# Changing a minibinder against TraR

The starting design was an 87-residue minibinder that laid its β-strands against helices and loops of the conjugal transfer protein TraR from Chromatiales.

Target: MTILHPHPNLQKLELEHRQLEQHILWSLQHSSNTDDGKLYHLLLQIPPQLWPESLSRYCPSFVATARHRLEKVQAAISQIKLGIYGVCADCEAQIEAERLACDPATQRCKVCAAKAQDIPPELPF

Starting binder: DRVTILSASIMRNKDGKYVLLTFMRFEDGTFAFAYPEVDSADADFTVEFEANGRRFRLLAIRLSEDRYRLKLYEFDPETGEWRLVYQ

Co-folded model of the target and the binder:
């Protein structure tokens, strides 16, 4: 019987996920806005896999980029567990191995990324 | 690059001060976050901070109301020079 080995990027993605959780929580906890403090306490009570849904209903502007990053990381982890990691979200072709090595959370192949809004970020404030 | 900024934004904290919220990945696969105070959310700014024992200088150039271009420099203690590591 052949045993499936987890993709080597899984450990990197799980580490990033834990760091993003801490980053998001710290940000909400220290915000001047009391509604952000309520969101902080809400997120502490639910699994991080459900955080993007809660953030889609109410997301402070300073969390938006981190939320997008969290979504990519969670999608990549799920794809590894389902055995479909490395498939482009737009065209379903294989994502180039070099792109996955550079950023394990990459969701699009080179062609689809070039068509889209995946230009290097000028980060919003 | 040797450093990637994965997230950056400005937040107003409970003391009424602006804080840069940064989340970074280094070339060795480790991560860091840094939360230095900044003088303004409405102009270009420069801020220095440390993360994982490394010293950084971030230059944020305002392009429009909600957009900045970021240049990140790292101090090399052996040469005494700042090196561009992300833009």
């Amino acid at each position: 019987m052949t045993i499936l080995h987890p993709h080597p990027n899984l450990q990197k993605l799980e580490l990033e996920h834990r760091q993003l959780e801490q980053h998001i929580l710290w940000s909400l906890q220290h915000s001047s806005n009391t509604d952000d403090g309520k969101l902080y306490h809400l997120l502490l009570q639910i699994p991080p896999q459900l955080w993007p849904e809660s953030l889609s209903r109410y997301c402070p502007s300073f969390v938006a980029t981190a939320r997008h990053r969290l979504e990519k990381v969670q999608a990549a982890i799920s794809q590894i567990k389902l055995g479909i990691y490395g498939v482009c979200a737009d065209c379903e072709a294989q994502i180039e191995a070099e792109r996955l090595a550079c950023d394990p959370a990459t969701q699009r192949c080179k062609v689809c990324a070039a068509k889209a809004q995946d230009i290097p970020p000028e980060l919003p404030f | 690059d040797r450093v990637t900024i994965l997230s950056a934004s400005i937040m107003r904290n409970k003391d009424g001060k602006y804080v840069l919220l940064t989340f970074m990945r280094f070339e060795d696969g480790t991560f860091a976050f840094a939360y230095p105070e900044v003088d303004s959310a409405d102009a270009d700014f420069t801020v220095e901070f440390e993360a994982n024992g490394r010293r950084f200088r971030l230059l944020a150039i305002r392009l429009s109301e909600d957009r900045y271009r970021l240049k990140l420099y790292e101090f090399d203690p052996e040469t005494g020079e700042w090196r561009l590591v992300y833009q």

The binder's M11 and L21 met a patch around target W26 and F62, while binder F23, F31 and F33 lined the target helix bearing Q19. Binder R12 and K14 hydrogen-bonded near target H30, and the sixth strand reached the target's C-terminal tail.

All structures and effects here were computed, not measured by experiment. Each mutant was made from, and compared with, the best design so far, called the parent.

## L6E/A8Y/F23W

The L6E/A8Y/F23W mutant was predicted to keep about the parent's affinity. The binder shifted, and W23 lay against target L20, T65 and R69, giving up the phenylalanine's contacts with E16, Q19 and H23. Neither binder E6 nor Y8 held a steady contact. Gains and losses may have balanced, and the parent stayed.

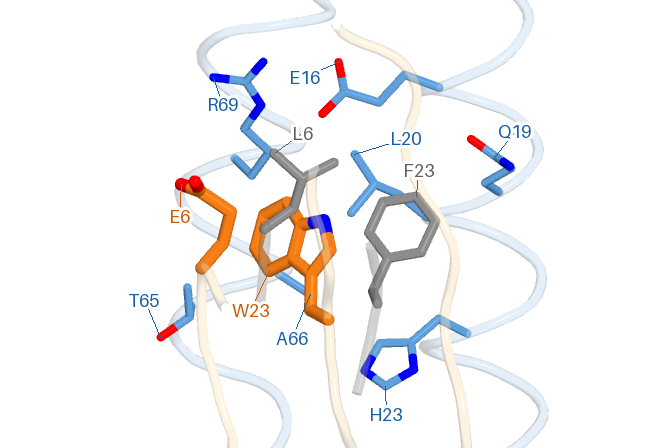
F23W and L6E near target E16, L20, T65 and R69, with old side chains gray, new ones orange and target residues blue. Dashes in these pictures mark polar contacts in a single prediction; the text goes by what most predictions agree on, which may be fewer bonds.

## T4V

T4V weakened predicted binding. Replacing a hydroxyl with a methyl gave this first-strand position a new contact with target C102. Further along, however, binder L6 left target R69 and binder S9 lost its hydrogen bond to the backbone of target F62.

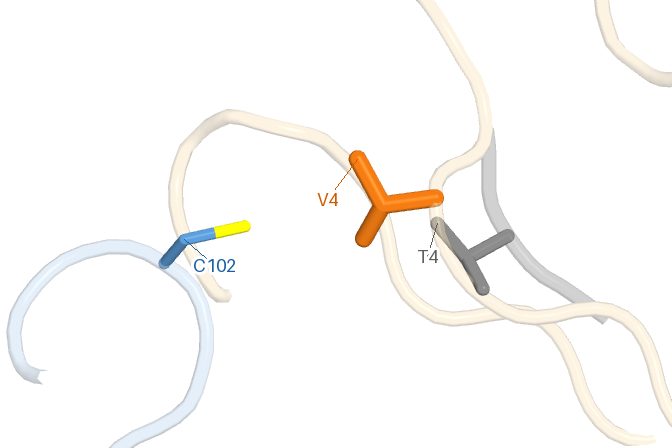
T4V beside target C102.

## I5L

With I5L, modelled binding deteriorated relative to the parent. The isoleucine had made no steady contact, whereas the leucine reached target R69 and its binder neighbour L6 lost that contact. Leucine favors strands less than isoleucine does, which may have contributed.

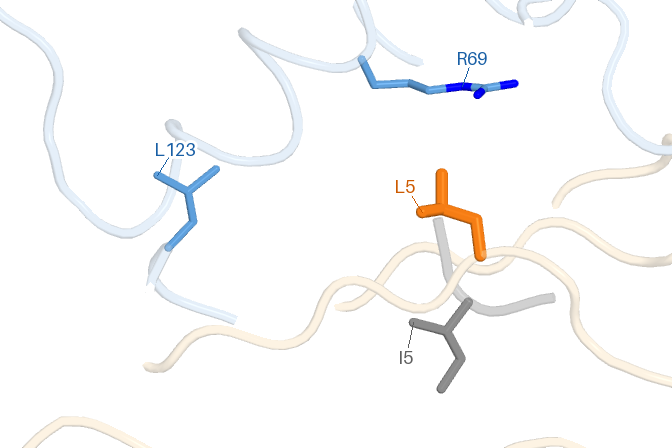
I5L with target R69 and L123.

## L6A/S7N/F31Y

For L6A/S7N/F31Y, computed affinity was sharply down. Binder A6 no longer reached target R69, though N7 hydrogen-bonded to target T65. On the third strand, Y31 touched target E16 and R69, abandoning L15 and Q19. The lost nonpolar contacts may have mattered, but no change was isolated.

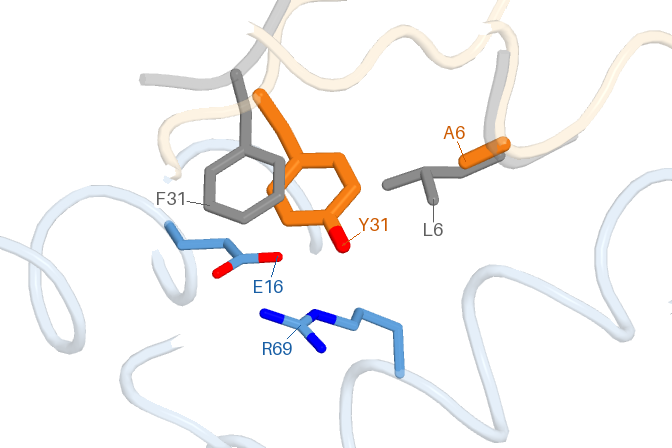
F31Y and L6A with target E16 and R69.

## M11R/L21M/R62Y

The thing to know about M11R/L21M/R62Y is that it greatly weakened the predicted interaction. No reliable pose emerged. In the parent, binder M11 and L21 had both rested on target F62, while binder R62 had no steady contact, making the first two changes the likelier causes.

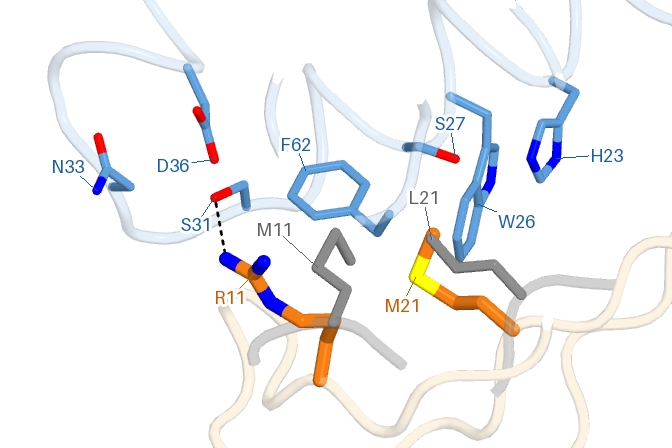
M11R and L21M around target W26, S27, S31 and F62.

## M11R

In the M11R mutant, modelled recognition of the target was far poorer than in the parent. The arginine still touched target S27, S31 and F62 and hydrogen-bonded to the S27 backbone, but it lost H30 and the binder shifted. A long, charged side chain probably fitted badly where neutral methionine had nestled.

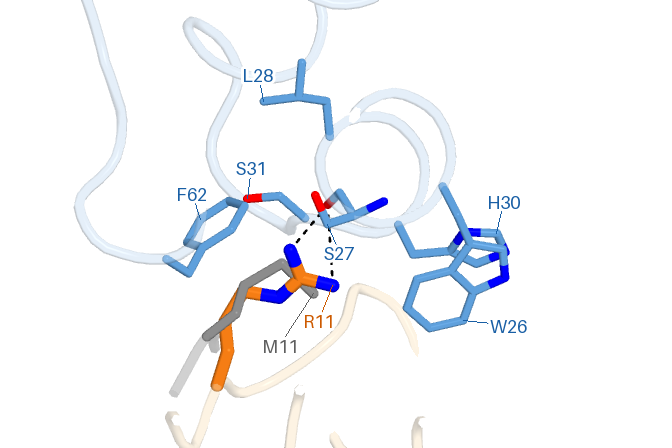
M11R among target S27, H30, S31 and F62.

## M11W/L21I/L70V

The M11W/L21I/L70V mutant was expected to lose much of its affinity. Its placement was too uncertain to read contacts from. Tryptophan added bulk where binder M11 had met target F62, and β-branched residues replaced the leucines facing target W26 and L123. Any of these could have spoiled the fit.

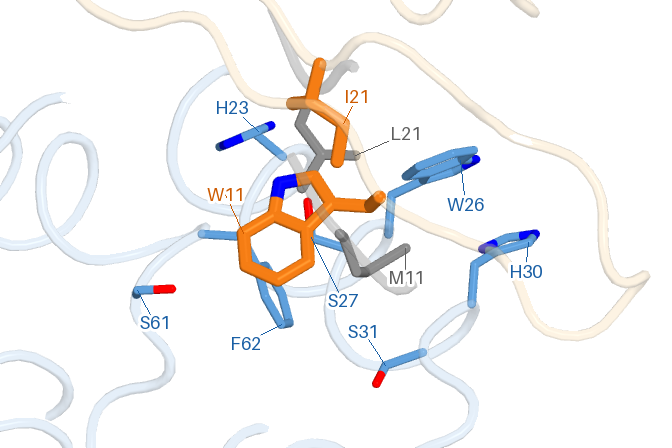
M11W and L21I near target W26, S27, H30 and F62.

## K14R

K14R reduced predicted binding. This binder loop residue kept its hydrogen bonds to the backbone of target Q29 and H30, but no longer packed against H30 and S31. The charge was unchanged, suggesting that lysine's slimmer shape suited the site better.

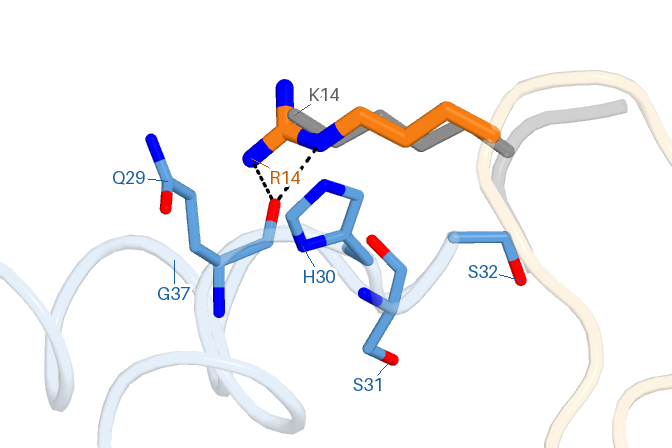
K14R beside target Q29, H30 and S31.

## L70P

With L70P, computed binding improved relative to the parent. On the sixth strand, the leucine had touched target L123, whereas the proline met the terminal F125. Binder A8 also gained contact with F125, while I10 lost it. Proline rings often sit well against aromatic ones, which may explain the gain. This mutant became the parent.

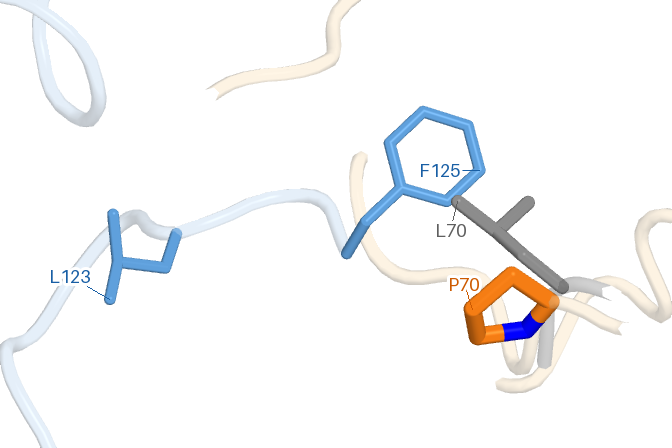
L70P with target L123 and F125.

## F23Y

For F23Y, predicted affinity was down against the new parent. The added hydroxyl hydrogen-bonded to target E16, and the ring kept L20 and gained R69 but left Q19 and H23. Binder S7 and S9 also lost hydrogen bonds to the target backbone. In this setting, the new bond apparently did not repay the losses.

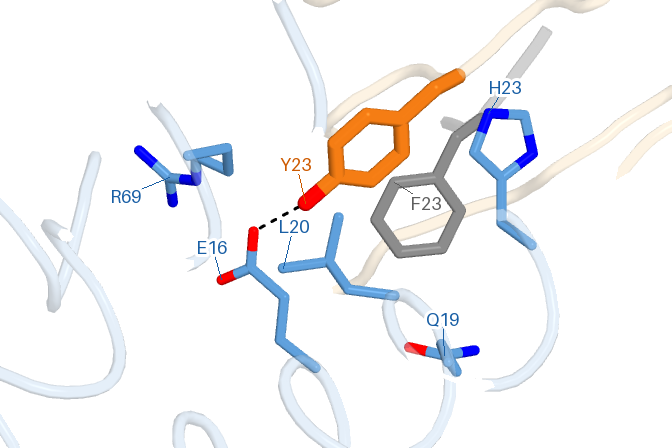
F23Y among target E16, Q19, L20, H23 and R69.

## D1T/L6V/F23V

The main point about D1T/L6V/F23V is that it severely weakened the modelled interaction. Binder V23 retained only target H23 from the ring's former partners, and V6 fell short of target R69. Binder position 1 had little contact either way. The smaller side chains probably left the interface underfilled.

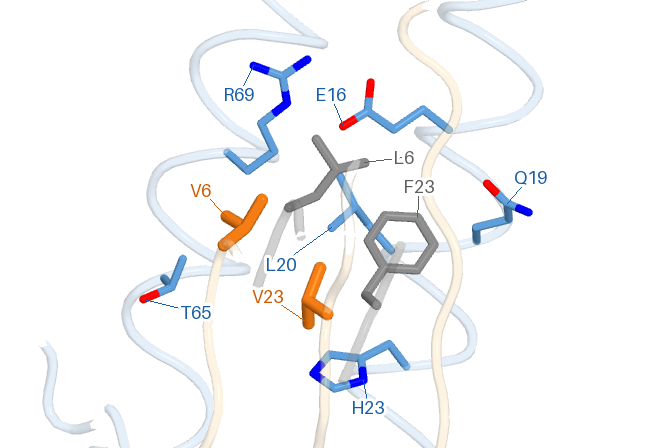
F23V and L6V near target E16, L20, H23 and R69.

## L6A/L20E/D66Y

In the L6A/L20E/D66Y mutant, predicted recognition was much poorer than in the parent. The binder found no dependable position. Its L6 had contacted target R69, its L20 had contacted target F125, and its D66 had only grazed the tail. Putting a charge beside F125 may have been costly, though this was not tested alone.

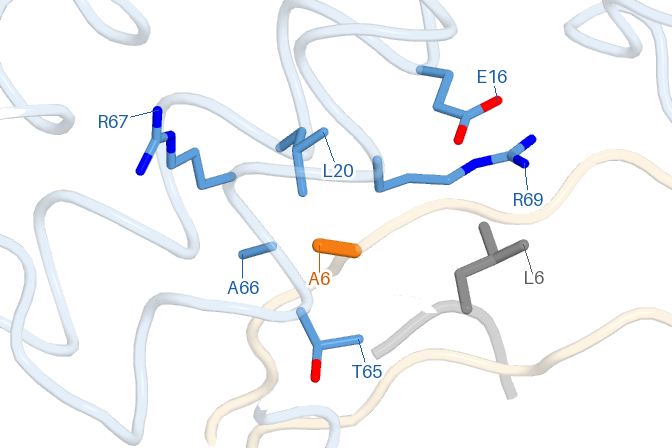
L6A laid onto the parent's pose, near target T65, A66 and R69.

## N13L/L21E/F33E

The N13L/L21E/F33E mutant was predicted to lose affinity heavily. The binder docked differently, with L13 on target I84, E21 hydrogen-bonded to target S78, and E33 without a steady partner. Glutamates had replaced nonpolar residues facing target W26, F62, Q19 and H23, plausibly making the original site too costly to bury.

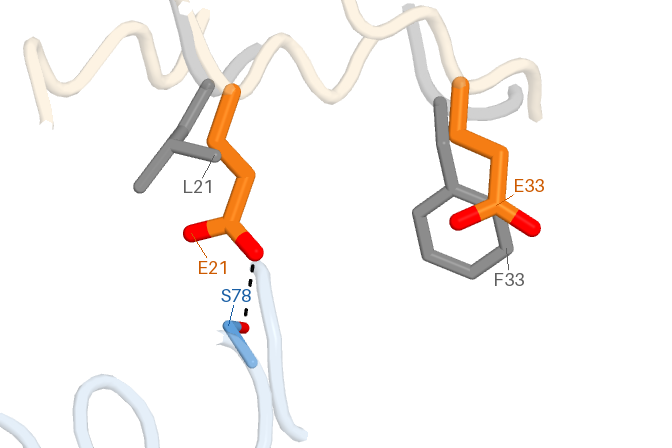
L21E and F33E in the mutant's pose, with target S78.

## I5L on the L70P background

I5L strongly weakened computed binding in this background. Where the isoleucine had lacked steady contacts, the leucine only brushed target R69. Binder L6 again lost R69, and binder F23 left target E16. Both results suggested that isoleucine helped indirectly, perhaps by supporting the strand.

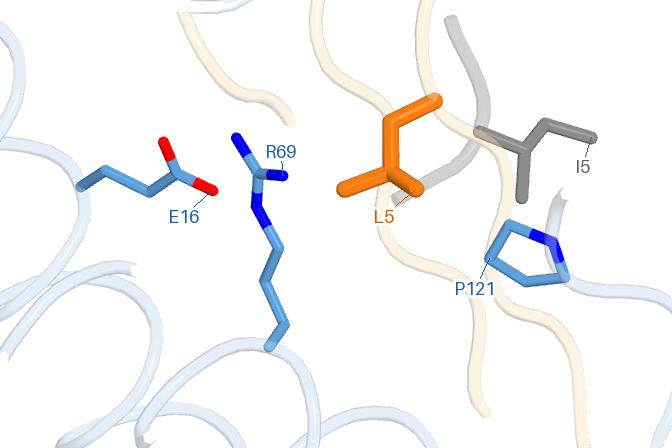
I5L with target E16, R69 and P121.

## K14H/F23N/G29D

With K14H/F23N/G29D, expected binding deteriorated greatly relative to the parent. Binder H14 preserved the lysine's contacts, and D29 gained a salt bridge to target K12. However, N23 merely skimmed target L20, and binder R25 lost its salt bridge to target D103. Removing the aromatic ring was a plausible cause, though not an isolated one.

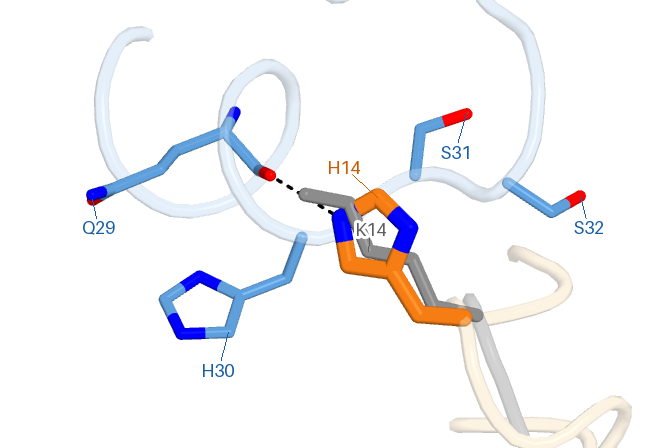
K14H beside target Q29, H30, S31 and S32.

## M11F

For M11F, modelled affinity was steeply down. No trustworthy pose remained. The methionine had fitted among target S27, H30, S31 and F62. Since a nonpolar ring fared badly here, as arginine had, the site seemed to demand the right shape as well as neutrality.

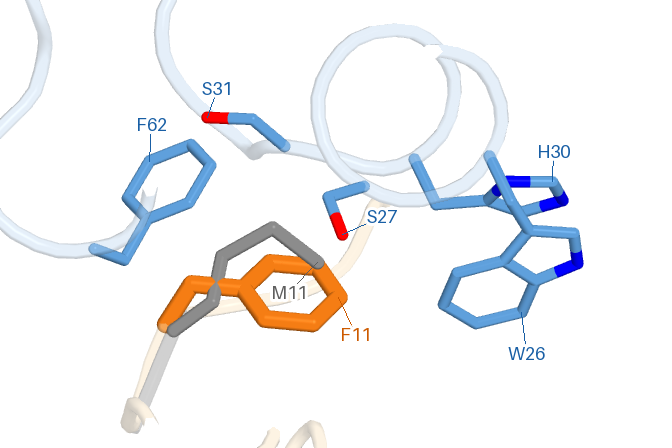
M11F laid onto the parent's pose, near target S27, H30, S31 and F62.

## L21M

What stood out about L21M was that it greatly weakened the predicted interaction. The methionine kept target W26 and F62 and added S27, while binder S7 and S9 lost hydrogen bonds to the target backbone. The local contacts did not explain so large a drop, though leucine's shape may have seated the sheet better.

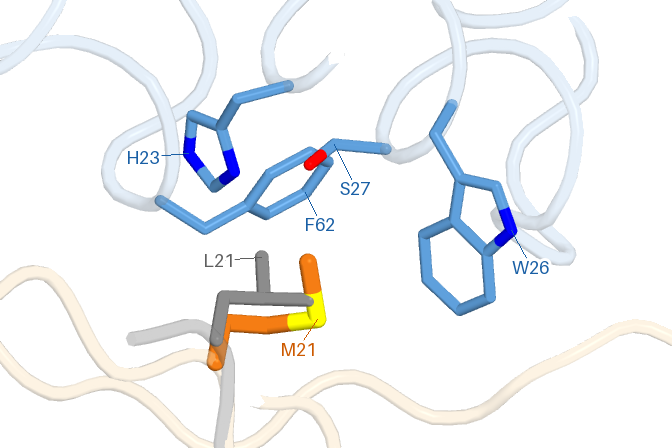
L21M among target H23, W26, S27 and F62.

## R12E/F23Y/Y35H

In the R12E/F23Y/Y35H mutant, predicted recognition was improved over the parent. Binder E12 kept its main-chain hydrogen bonds to target S32. Binder Y23 hydrogen-bonded to both E16 and R69 of the target, while binder H35 kept target W26 but lost H23. Binder V19 gained target W26, and binder L21 gained target H23.

Because F23Y alone had scored worse, the gain apparently depended on one or both accompanying changes. All three were kept.

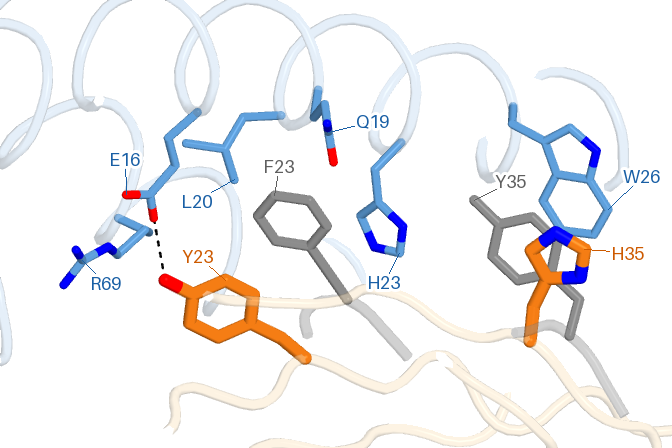
F23Y and Y35H with target E16, H23, W26 and R69.

## What this target wants from a binder

The best design carried R12E/F23Y/Y35H/L70P and was predicted to bind far better than the start.

Final binder: DRVTILSASIMENKDGKYVLLTYMRFEDGTFAFAHPEVDSADADFTVEFEANGRRFRLLAIRLSEDRYRPKLYEFDPETGEWRLVYQ

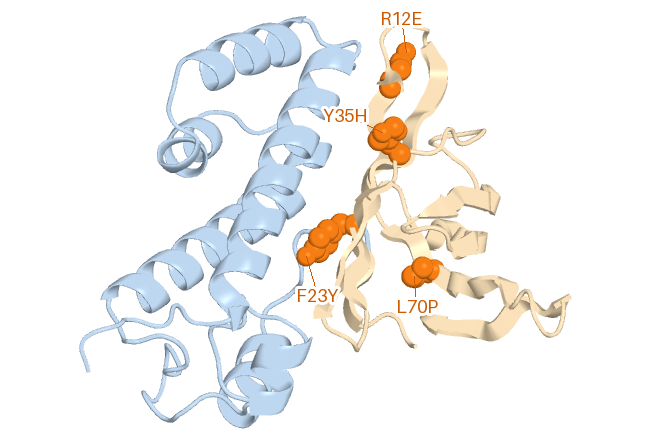
The final complex, with the target pale blue, the binder pale orange and changed side chains as orange spheres.

The predictions favored methionine at binder position 11 and leucine at 21, against the target patch formed by W26, S27 and F62. They also favored an aromatic residue at binder position 23, with tyrosine bridging target E16 and R69 when accompanied by E12 and H35. Binder F31 and F33 covered the neighbouring helix surface, and R25 formed salt bridges to target E16 and D103.

At the edges, the predictions favored binder K14 beside target H30 and binder P70 against target F125. Binder position 12 bonded through its backbone with either charge.

The changes to avoid, by these predictions, were bulk or charge at binder position 11, methionine at 21, arginine at 14, valine at 4 and leucine at 5. Small residues at 23 and glutamates on the nonpolar face also fared badly, though only in combinations. A new contact alone was a poor guide, since several mutants gained one while their predicted binding fell.